The target is an ABC transporter from the Terrabacteria group.

Target sequence: MLHVIGAMDTPDAGSVIVGGSEVTALSRGQQAAYRRTIGFVFQRFHLLPALSVRDNVAAPVLPYRTPYDKFARADELLNAVGLGDRGNSLPSRLSGGEQQRVAIARALINAPGLLLADEPTGNLDSVTGAGIVGLILDLRRDREMTVLVATHDPLVAGRCDRVIRLRDGRVVERVQS

Starting minibinder sequence: ENEVIDVDFDSSSEDREALLETLEKALEELVKDGNLAIAIEFEGDDDSSDSSRSALKELLMKIFDIFAEIFAKRRRS

Predicted structure:
Amino acid sequence: MLHVIGAMDTPDAGSVIVGGSEVTALSRGQQAAYRRTIGFVFQRFHLLPALSVRDNVAAPVLPYRTPYDKFARADELLNAVGLGDRGNSLPSRLSGGEQQRVAIARALINAPGLLLADEPTGNLDSVTGAGIVGLILDLRRDREMTVLVATHDPLVAGRCDRVIRLRDGRVVERVQS
Amino acid sequence: ENEVIDVDFDSSSEDREALLETLEKALEELVKDGNLAIAIEFEGDDDSSDSSRSALKELLMKIFDIFAEIFAKRRRS
């Protein structure tokens, strides 16, 4: 399901962007539309292996005109995730934790107000995963975002401000039979 | 201690719309201040042939949609 929510391909996630002519007709409302963008981080990194780290970070905005220098912003975001000297590298040169940091930087290119992370540490060892959670929480504070983290790991959930626990009562009933 | 909201759902229930409406109101109140880190904690991936897991993922996607809509509304104010 989250494949439809990807920032580049989904008309619904970019509903204001999909209505580009209508947004344009509404004047500079396009700036408000860009602020409504949602960033996504997934368990699998989904980096484009033929693109540099910098190009991966800029990928969501490459097809569009932006009021900023795309690659200067990508470099700023790489600095923010601790990869400031890695922009020219290919993803194959990076560890899993470093690839996830690139994916996080990519998720921030549109300056989202809401970051949705679907099991962002599920493909990482516990120490590296703890670092990724710490990075996300720091970015939440520094960029004034709300962050949602879907996780089955109670240690990750325990680091958040609020926890929503989802339970299905029907599973318990079936096990008894 | 962080605030915890337990959401019990029945994967076979057709009353899921009432659950989602109640959940939307709770979620709006939960995030009214903004700039929060919120965990959606779910049980681990353990079971074979599990319609319960499919229902859980569907609920998770609807929760994501609810948050997206809440944030879209706030940008108009």
């Amino acid at each position: 399901m989250l494949h439809v929510i990807g920032a580049m391909d989904t008309p619904d996630a970019g509903s204001v962007i999909v209505g580009g002519s209508e947004v344009t007709a509404l004047s500079r409302g396009q700036q408000a539309a860009y602020r409504r963008t949602i960033g996504f981080v997934f368990q699998r990194f989904h980096l484009l292996p033929a693109l540099s780290v910098r190009d991966n970070v800029a990928a969501p905005v490459l097809p569009y005109r932006t009021p900023y220098d795309k690659f200067a912003r990508a470099d700023e975001l790489l600095n923010a995730v601790g990869l400031g000297d890695r922009g020219n590298s290919l993803p194959s040169r990076l560890s899993g934790g470093e690839q996830q940091r690139v994916a996080i930087a990519r998720a921030l290119i549109n300056a989202p107000g809401l970051l949705l992370a679907d099991e962002p540490t599920g493909n990482l060892d516990s120490v590296t995963g703890a670092g990724i959670v710490g990075l996300i929480l720091d970015l939440r504070r520094d960029r004034e975002m709300t962050v949602l983290v879907a996780t089955h790991d109670p240690l990750v959930a325990g680091r958040c401000d609020r926890v929503i626990r989802l339970r299905d009562g029907r599973v318990v009933e079936r096990v008894q039979s | 201690e962080n605030e915890v909201i337990d959401v019990d759902f029945d994967s076979s229930s057709e009353d899921r719309e009432a659950l989602l409406e109640t959940l939307e109101k709770a979620l709006e109140e939960l995030v009214k201040d903004g700039n929060l880190a919120i965990a959606i904690e779910f049980e681990g991936d353990d079971d074979s042939s599990d319609s319960s897991r499919s229902a859980l993922k569907e609920l998770l996607m609807k929760i994501f949609d609810i948050f997206a809509e809440i944030f879209a509304k706030r940008r108009r104010s």

All structures here are computed, and the binding effects estimated from them have not been tested by experiment.

Problem: Round 1 makes Asp6Thr and Phe9Trp in the binder's first strand and Asp45Pro in a loop. Asp6 forms a salt bridge with target Arg167, Phe9 rests against target Arg167 and Asp168, and Asp45 has no lasting contact. Keep or toss, binding-wise?

Solution: Keep; predicted binding improves, and this variant becomes the incumbent, the design on which further edits build. Thr6 lies against target Arg165 and Arg167, Trp9 retains backbone hydrogen bonds to target Arg167 and Gly169, and Pro45 stays off the interface. These contacts do not readily explain the gain.

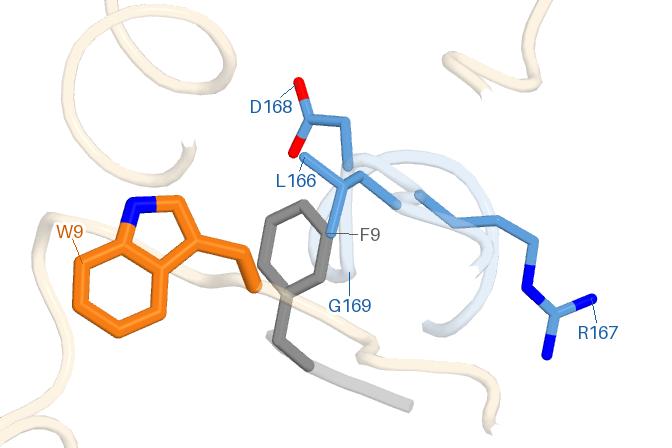
Phe9Trp, with the old side chain in gray, the new one in orange, and target Leu166, Arg167, Asp168 and Gly169 in blue. These views use one predicted model apiece and draw its polar contacts as dashes; the discussion ignores those that don't recur across predictions.

Problem: Round 2 makes Ile40Lys and Glu41Ala in the second strand. Ile40 sits among target Leu148, Ala150, Ile164 and Leu166, while Glu41 pairs with target Arg165. Are the edits expected to be affinity-enhancing or affinity-reducing?

Solution: Expected to be sharply reducing, so both are dropped. The variant cannot be placed reliably on the target, leaving its contacts unknown. Burying lysine's charge in a hydrophobic patch is a plausible cause, though the lost salt bridge may contribute.

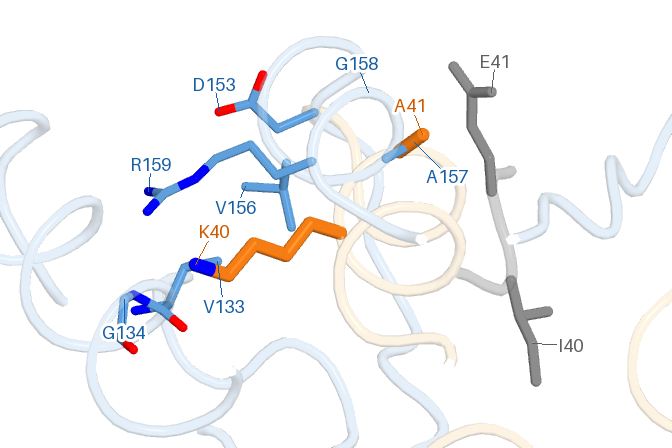
Ile40Lys and Glu41Ala, overlaid on the earlier design's pose, with target Asp153, Val156 and Ala157.

Problem: Round 3 makes Phe42His in the second strand and Phe64Val in the second helix. Phe42 touches target Ala150, His152 and Leu166, and Phe64 touches target Leu116 and Leu148. Is the variant a weaker or stronger partner for the target?

Solution: Weaker, the prediction suggests, and the incumbent stays. His42 gains a hydrogen bond to target Glu119, but Val64 no longer reaches target Leu148. Thinner hydrophobic packing may explain the decline.

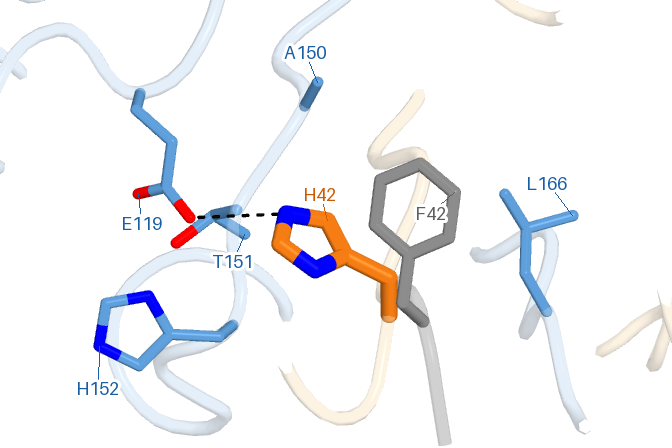
Phe42His with target Glu119, Ala150, Thr151, His152 and Leu166.

Problem: Round 4 makes Glu3Ala in the N-terminal loop, Ile5Thr in the first strand and Phe67Gly in the second helix. Glu3 forms a salt bridge with target Arg162, Ile5 bonds through its backbone to target Val163 and Arg165, and Phe67 covers target Leu148 and Ile164. Is the variant a stronger or weaker binder than the incumbent?

Solution: Neither; it is predicted to be about on par and is not adopted. The salt bridge disappears and Gly67 only grazes target Leu114, but Ala3 and Thr5 preserve the backbone hydrogen bonds, which may matter more here than the side chains.

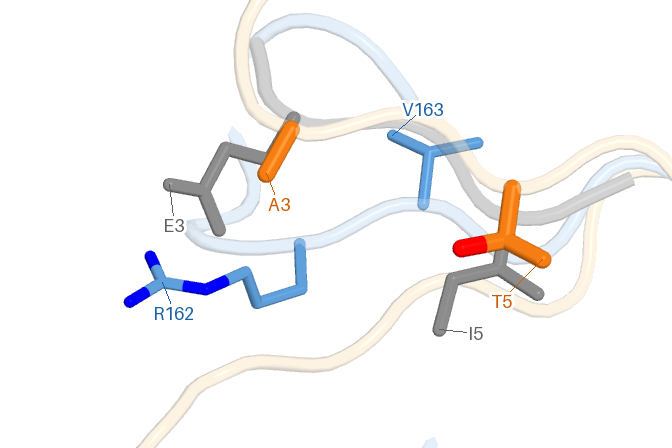
Ile5Thr and Glu3Ala with target Arg162 and Val163.

Problem: Round 5 combines Glu3Pro with the second-strand edits Phe42His and Glu43Asp. Glu3 and Glu43 pair with target Arg162 and Arg165, respectively, and Phe42 touches target Ala150, His152 and Leu166. For binding, keep or toss?

Solution: Either. Predicted binding is essentially unaffected, and the incumbent stays. Both salt bridges go, while His42 hydrogen-bonds to target Glu119 and Asp43 to the backbone of target Asp168, perhaps in compensation. Histidine's acceptability here casts suspicion on Phe64Val in round 3, without isolating it.

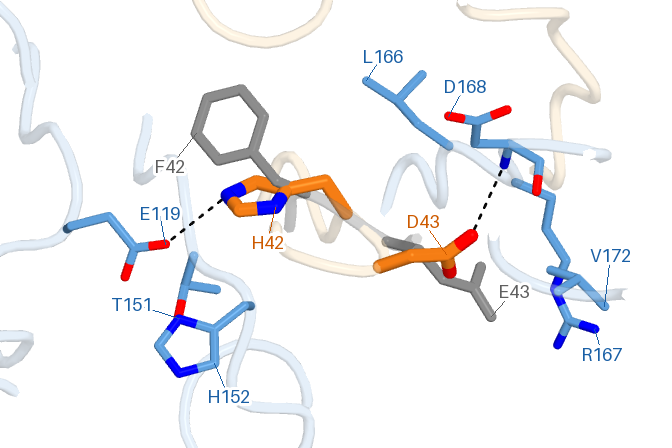
Phe42His and Glu43Asp with target Glu119, His152, Leu166 and Asp168.

Problem: Round 6 makes Glu41Leu in the second strand and Arg74Lys in the second helix. Glu41 touches target Pro154 and Ala157 besides pairing with target Arg165, while Arg74 has no lasting contact. Should the edits enhance or reduce affinity?

Solution: They are expected to enhance it, and both enter the incumbent. Leu41 gives up the salt bridge but nestles among target Thr151, His152, Pro154, Ala157, Val163 and Arg165. Lys74 remains off the interface, so fuller nonpolar packing is the likelier reason, although neither edit is tried alone.

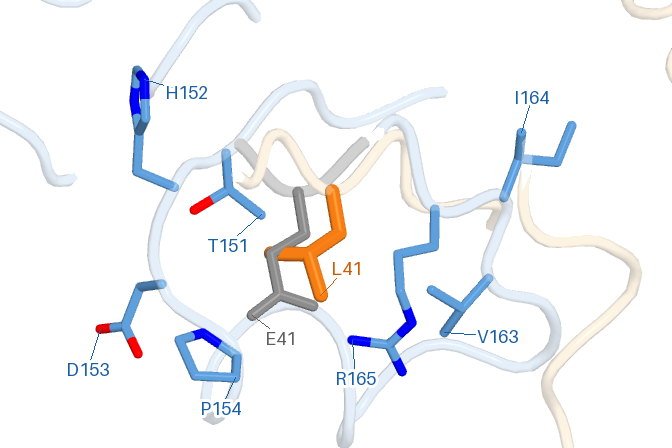
Glu41Leu with target Thr151, His152, Pro154, Val163 and Arg165.

Problem: Round 7 makes Val7Glu in the first strand and Leu36Ala and Ile40Met in the second. Val7 touches target Leu166, Leu36 lies against target Asp161 and Arg162, and Ile40 meets target Leu148, Ile164 and Leu166. Is this a weaker or stronger partner for the target?

Solution: Much weaker, by prediction, so it is discarded. Met40 keeps the same neighbors, but Ala36 loses its side-chain contacts, and Glu7 loses both the packing on target Leu166 and a backbone bond to target Arg165. A charge beside that leucine may disturb the strand pairing.

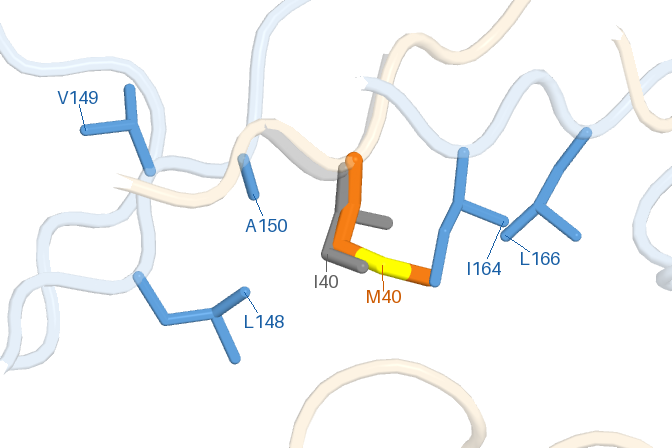
Ile40Met with target Leu148, Ile164 and Leu166, the old binder overlaid on the new pose.

Problem: Round 8 makes Asn35Asp in a loop, Ala37Ile in the second strand and Phe64Trp in the second helix. Asn35 touches target Glu144 and Met145, Ala37 touches target Cys160, and Phe64 covers target Leu116, Asp118 and Leu148. Does the variant bind more strongly or weakly than the incumbent?

Solution: Far more weakly, as modeled, and it is dropped. Yet contacts grow: Asp35 hydrogen-bonds to target Thr146, Ile37 adds target Leu137, Arg140 and Val147, and Trp64 adds target Ala117 and Ala150. The larger side chains may crowd the interface, or Asp35 may repel target Glu144.

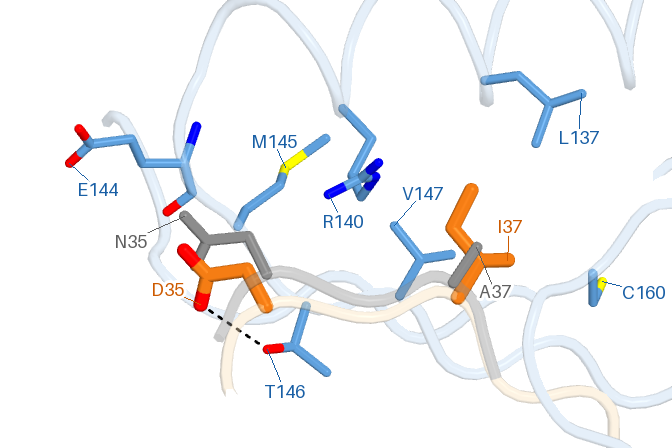
Ala37Ile and Asn35Asp with target Leu137, Arg140, Glu144, Thr146 and Cys160.

Problem: Round 9 makes Asp10Thr in a loop, Leu36Trp in the second strand and Ala72Thr in the second helix. Asp10 sits near the like charge of target Asp168, Leu36 touches target Asp161 and Arg162, and Ala72 has no lasting contact. Keep or toss, binding-wise?

Solution: Toss; predicted binding worsens greatly. Thr10 just brushes target Gly169, Trp36 keeps leucine's partners, and Thr72 stays clear. Binder Asp8 loses its salt bridge to target Arg167, and binder Ser11 its hydrogen bond to target Asp168. Those losses, or tryptophan's bulk, may outweigh the relief from repulsion.

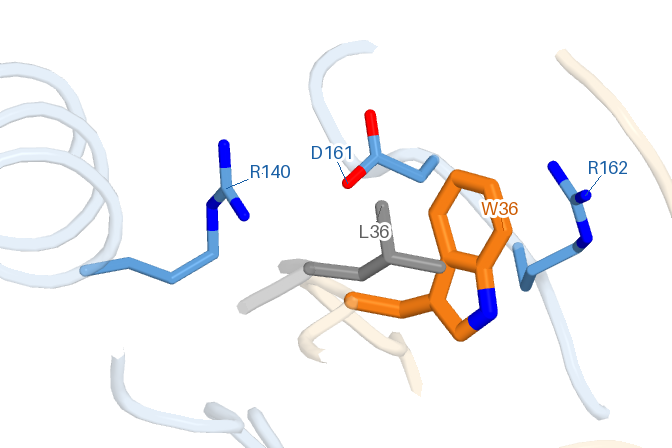
Leu36Trp with target Arg140, Asp161 and Arg162.

Problem: Round 10 makes Val4Tyr in the N-terminal loop, Leu30Phe in the first helix and Phe42Asn in the second strand. Val4 touches target Arg162, Leu30 touches target Arg162 and Ile164, and Phe42 meets target Ala150, His152 and Leu166. Is the set expected to be affinity-enhancing or affinity-reducing?

Solution: Expected to be strongly reducing, so the incumbent stays. The binder shifts on the target. Tyr4 hydrogen-bonds to target Arg174 and Phe30 keeps the same partners, but Asn42 loses target Ala150 and Leu166. Lost hydrophobic cover and added bulk elsewhere are both possible causes.

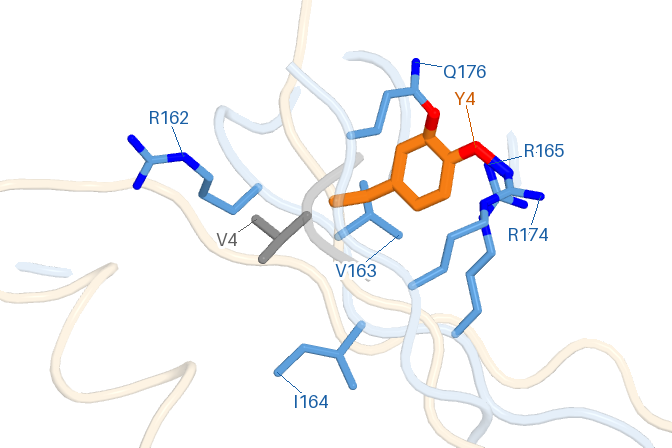
Val4Tyr with target Arg162, Val163, Arg165 and Arg174.

Problem: Round 11 makes Trp9Lys and Leu41Asn, one in each strand. Trp9 now lies against target Leu166, Arg167 and Asp168, and Leu41 fills the site around target Pro154, Ala157 and Val163. Is the variant a weaker or stronger partner?

Solution: Far weaker, it appears from the prediction, and it is rejected. Lys9 loses its backbone bonds and only skims target Asp168 and Gly169. Asn41 hydrogen-bonds to the backbone of target Thr151 but packs against target Ala157 alone. One new polar bond probably cannot repay these losses.

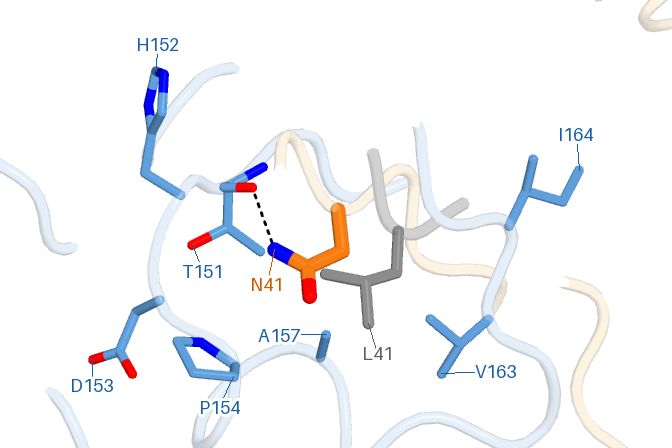
Leu41Asn with target Thr151, Pro154, Ala157 and Val163.

Problem: Round 12 makes Val7Leu in the first strand and Leu60Lys and Ala72Glu in the second helix. Val7 touches target Leu166, Leu60 touches target Asp118 and Ala150, and Ala72 has no regular partner. Is the variant a stronger or weaker binder than the incumbent?

Solution: Stronger, as computed, and it becomes the incumbent. Leu7 preserves valine's contacts, Lys60 forms salt bridges with target Asp118 and Glu119, and Glu72 reaches target Tyr34. Matching the acidic patch plausibly helps, even though binder Lys57 loses its bridge to target Asp118, but no single edit can be credited.

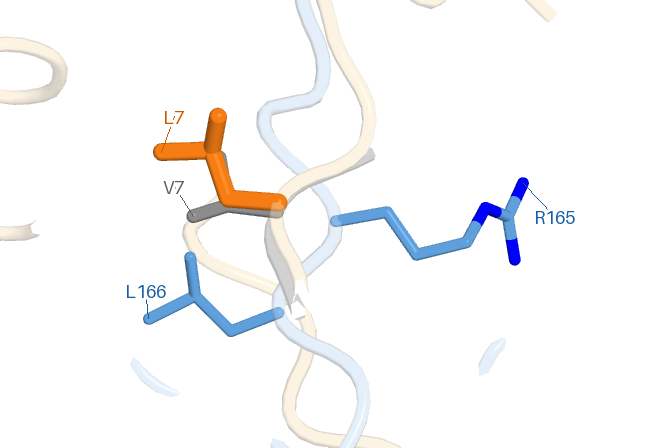
Val7Leu with target Arg165 and Leu166, the old binder overlaid on the new pose.

Problem: Round 13 makes Asn2Pro in the N-terminal loop, Leu36Pro in the second strand and Ser52Glu in the second helix. Asn2 has a backbone bond to target Val163, Leu36 touches target Asp161, and Ser52 grazes target Arg170. As far as binding goes, keep or toss?

Solution: Either. Predicted binding is about the same, and the incumbent remains. Pro2 rests against target Gly158 and Val163, Glu52 forms a salt bridge with target Arg170, and Pro36 retains the backbone bond to target Val147. Leucine therefore seems dispensable at binder position 36, at least in this combination.

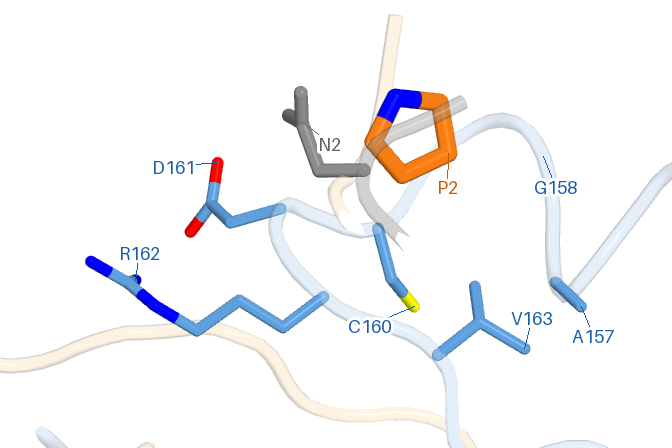
Asn2Pro with target Gly158, Asp161, Arg162 and Val163.

Problem: Round 14 makes Asp8Glu in the first strand, Leu23Lys in the first helix and Arg75Asn in the second. Asp8 pairs with target Arg167, Leu23 touches target Ile164 and Leu166, and Arg75 brushes target Thr37. Should affinity be enhanced or reduced?

Solution: It is expected to be greatly reduced, and the edits are dropped. Glu8 touches target Arg167 without a salt bridge, while Lys23 and Asn75 make no lasting contact. Lysine probably suits the hydrophobic patch poorly, and the lost bridge may add to the cost.

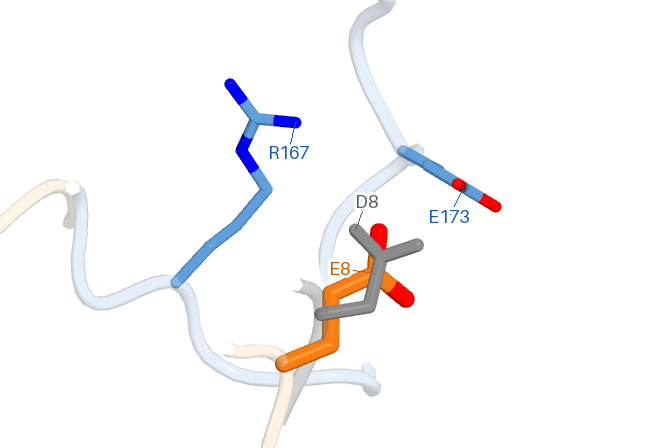
Asp8Glu with target Arg167 and Glu173.

Problem: Round 15 makes Val4Ile in the N-terminal loop and Ile63Tyr in the second helix. Val4 touches target Arg162 and bonds to the backbone of target Val163, while Ile63 grazes target Leu148 and Leu166. Is the variant a weaker or stronger partner for the target?

Solution: Weaker, by prediction, so the incumbent stands. Ile4 moves to target Arg165 as the N-terminal backbone pairing rearranges, and Tyr63 makes only faint contact with target Leu148, Ala150 and Leu166. The contacts offer no clear explanation.

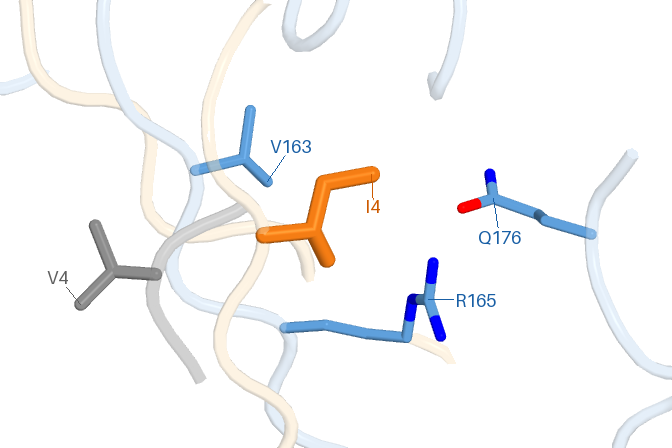
Val4Ile with target Val163, Arg165 and Gln176, the old binder overlaid on the new pose.

The best design is the round 12 variant, carrying Asp6Thr, Val7Leu, Phe9Trp, Glu41Leu, Asp45Pro, Leu60Lys, Ala72Glu and Arg74Lys. It is predicted to bind far better than the starting design, with a confidently modeled interface.

Final sequence: ENEVITLDWDSSSEDREALLETLEKALEELVKDGNLAIAILFEGPDDSSDSSRSALKELKMKIFDIFAEIFEKKRRS

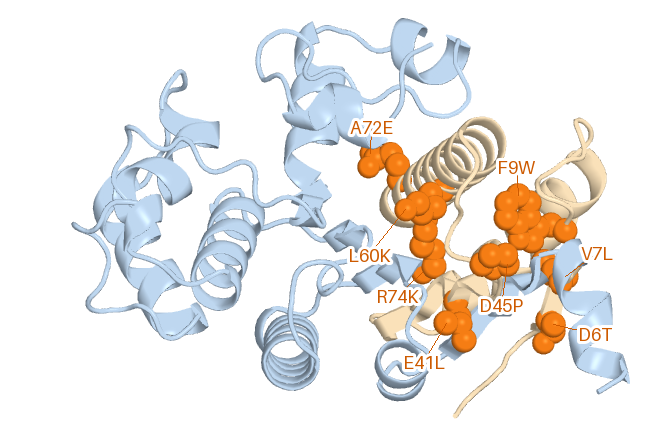
The final complex, with the target in pale blue, the binder in pale orange and side chains that differ from the start as orange spheres.

The predictions favor a binder whose strands pair with the target's backbone: binder residues 4 to 9 along target Val163 to Gly169, and binder residues 36 to 43 between the target's Val147 to Thr151 and Asp161 to Asp168 stretches. They favor hydrophobic side chains at binder positions 7, 23 and 40 around target Leu166, leucine at 41, aromatic rings at 9, 42 and 64, and perhaps a small residue at 37. Charges appear best placed opposite a partner, as with binder Lys60 at target Asp118 and Glu119, and binder Asp8 at target Arg167. Binder positions 2, 3, 5, 52 and 67 seem more forgiving.

Since the edits come in groups, these preferences are inferences. The predictions argue against putting charges on the hydrophobic patch, using small polar residues at binder positions 41 and 42, and adding bulk merely to gain contacts.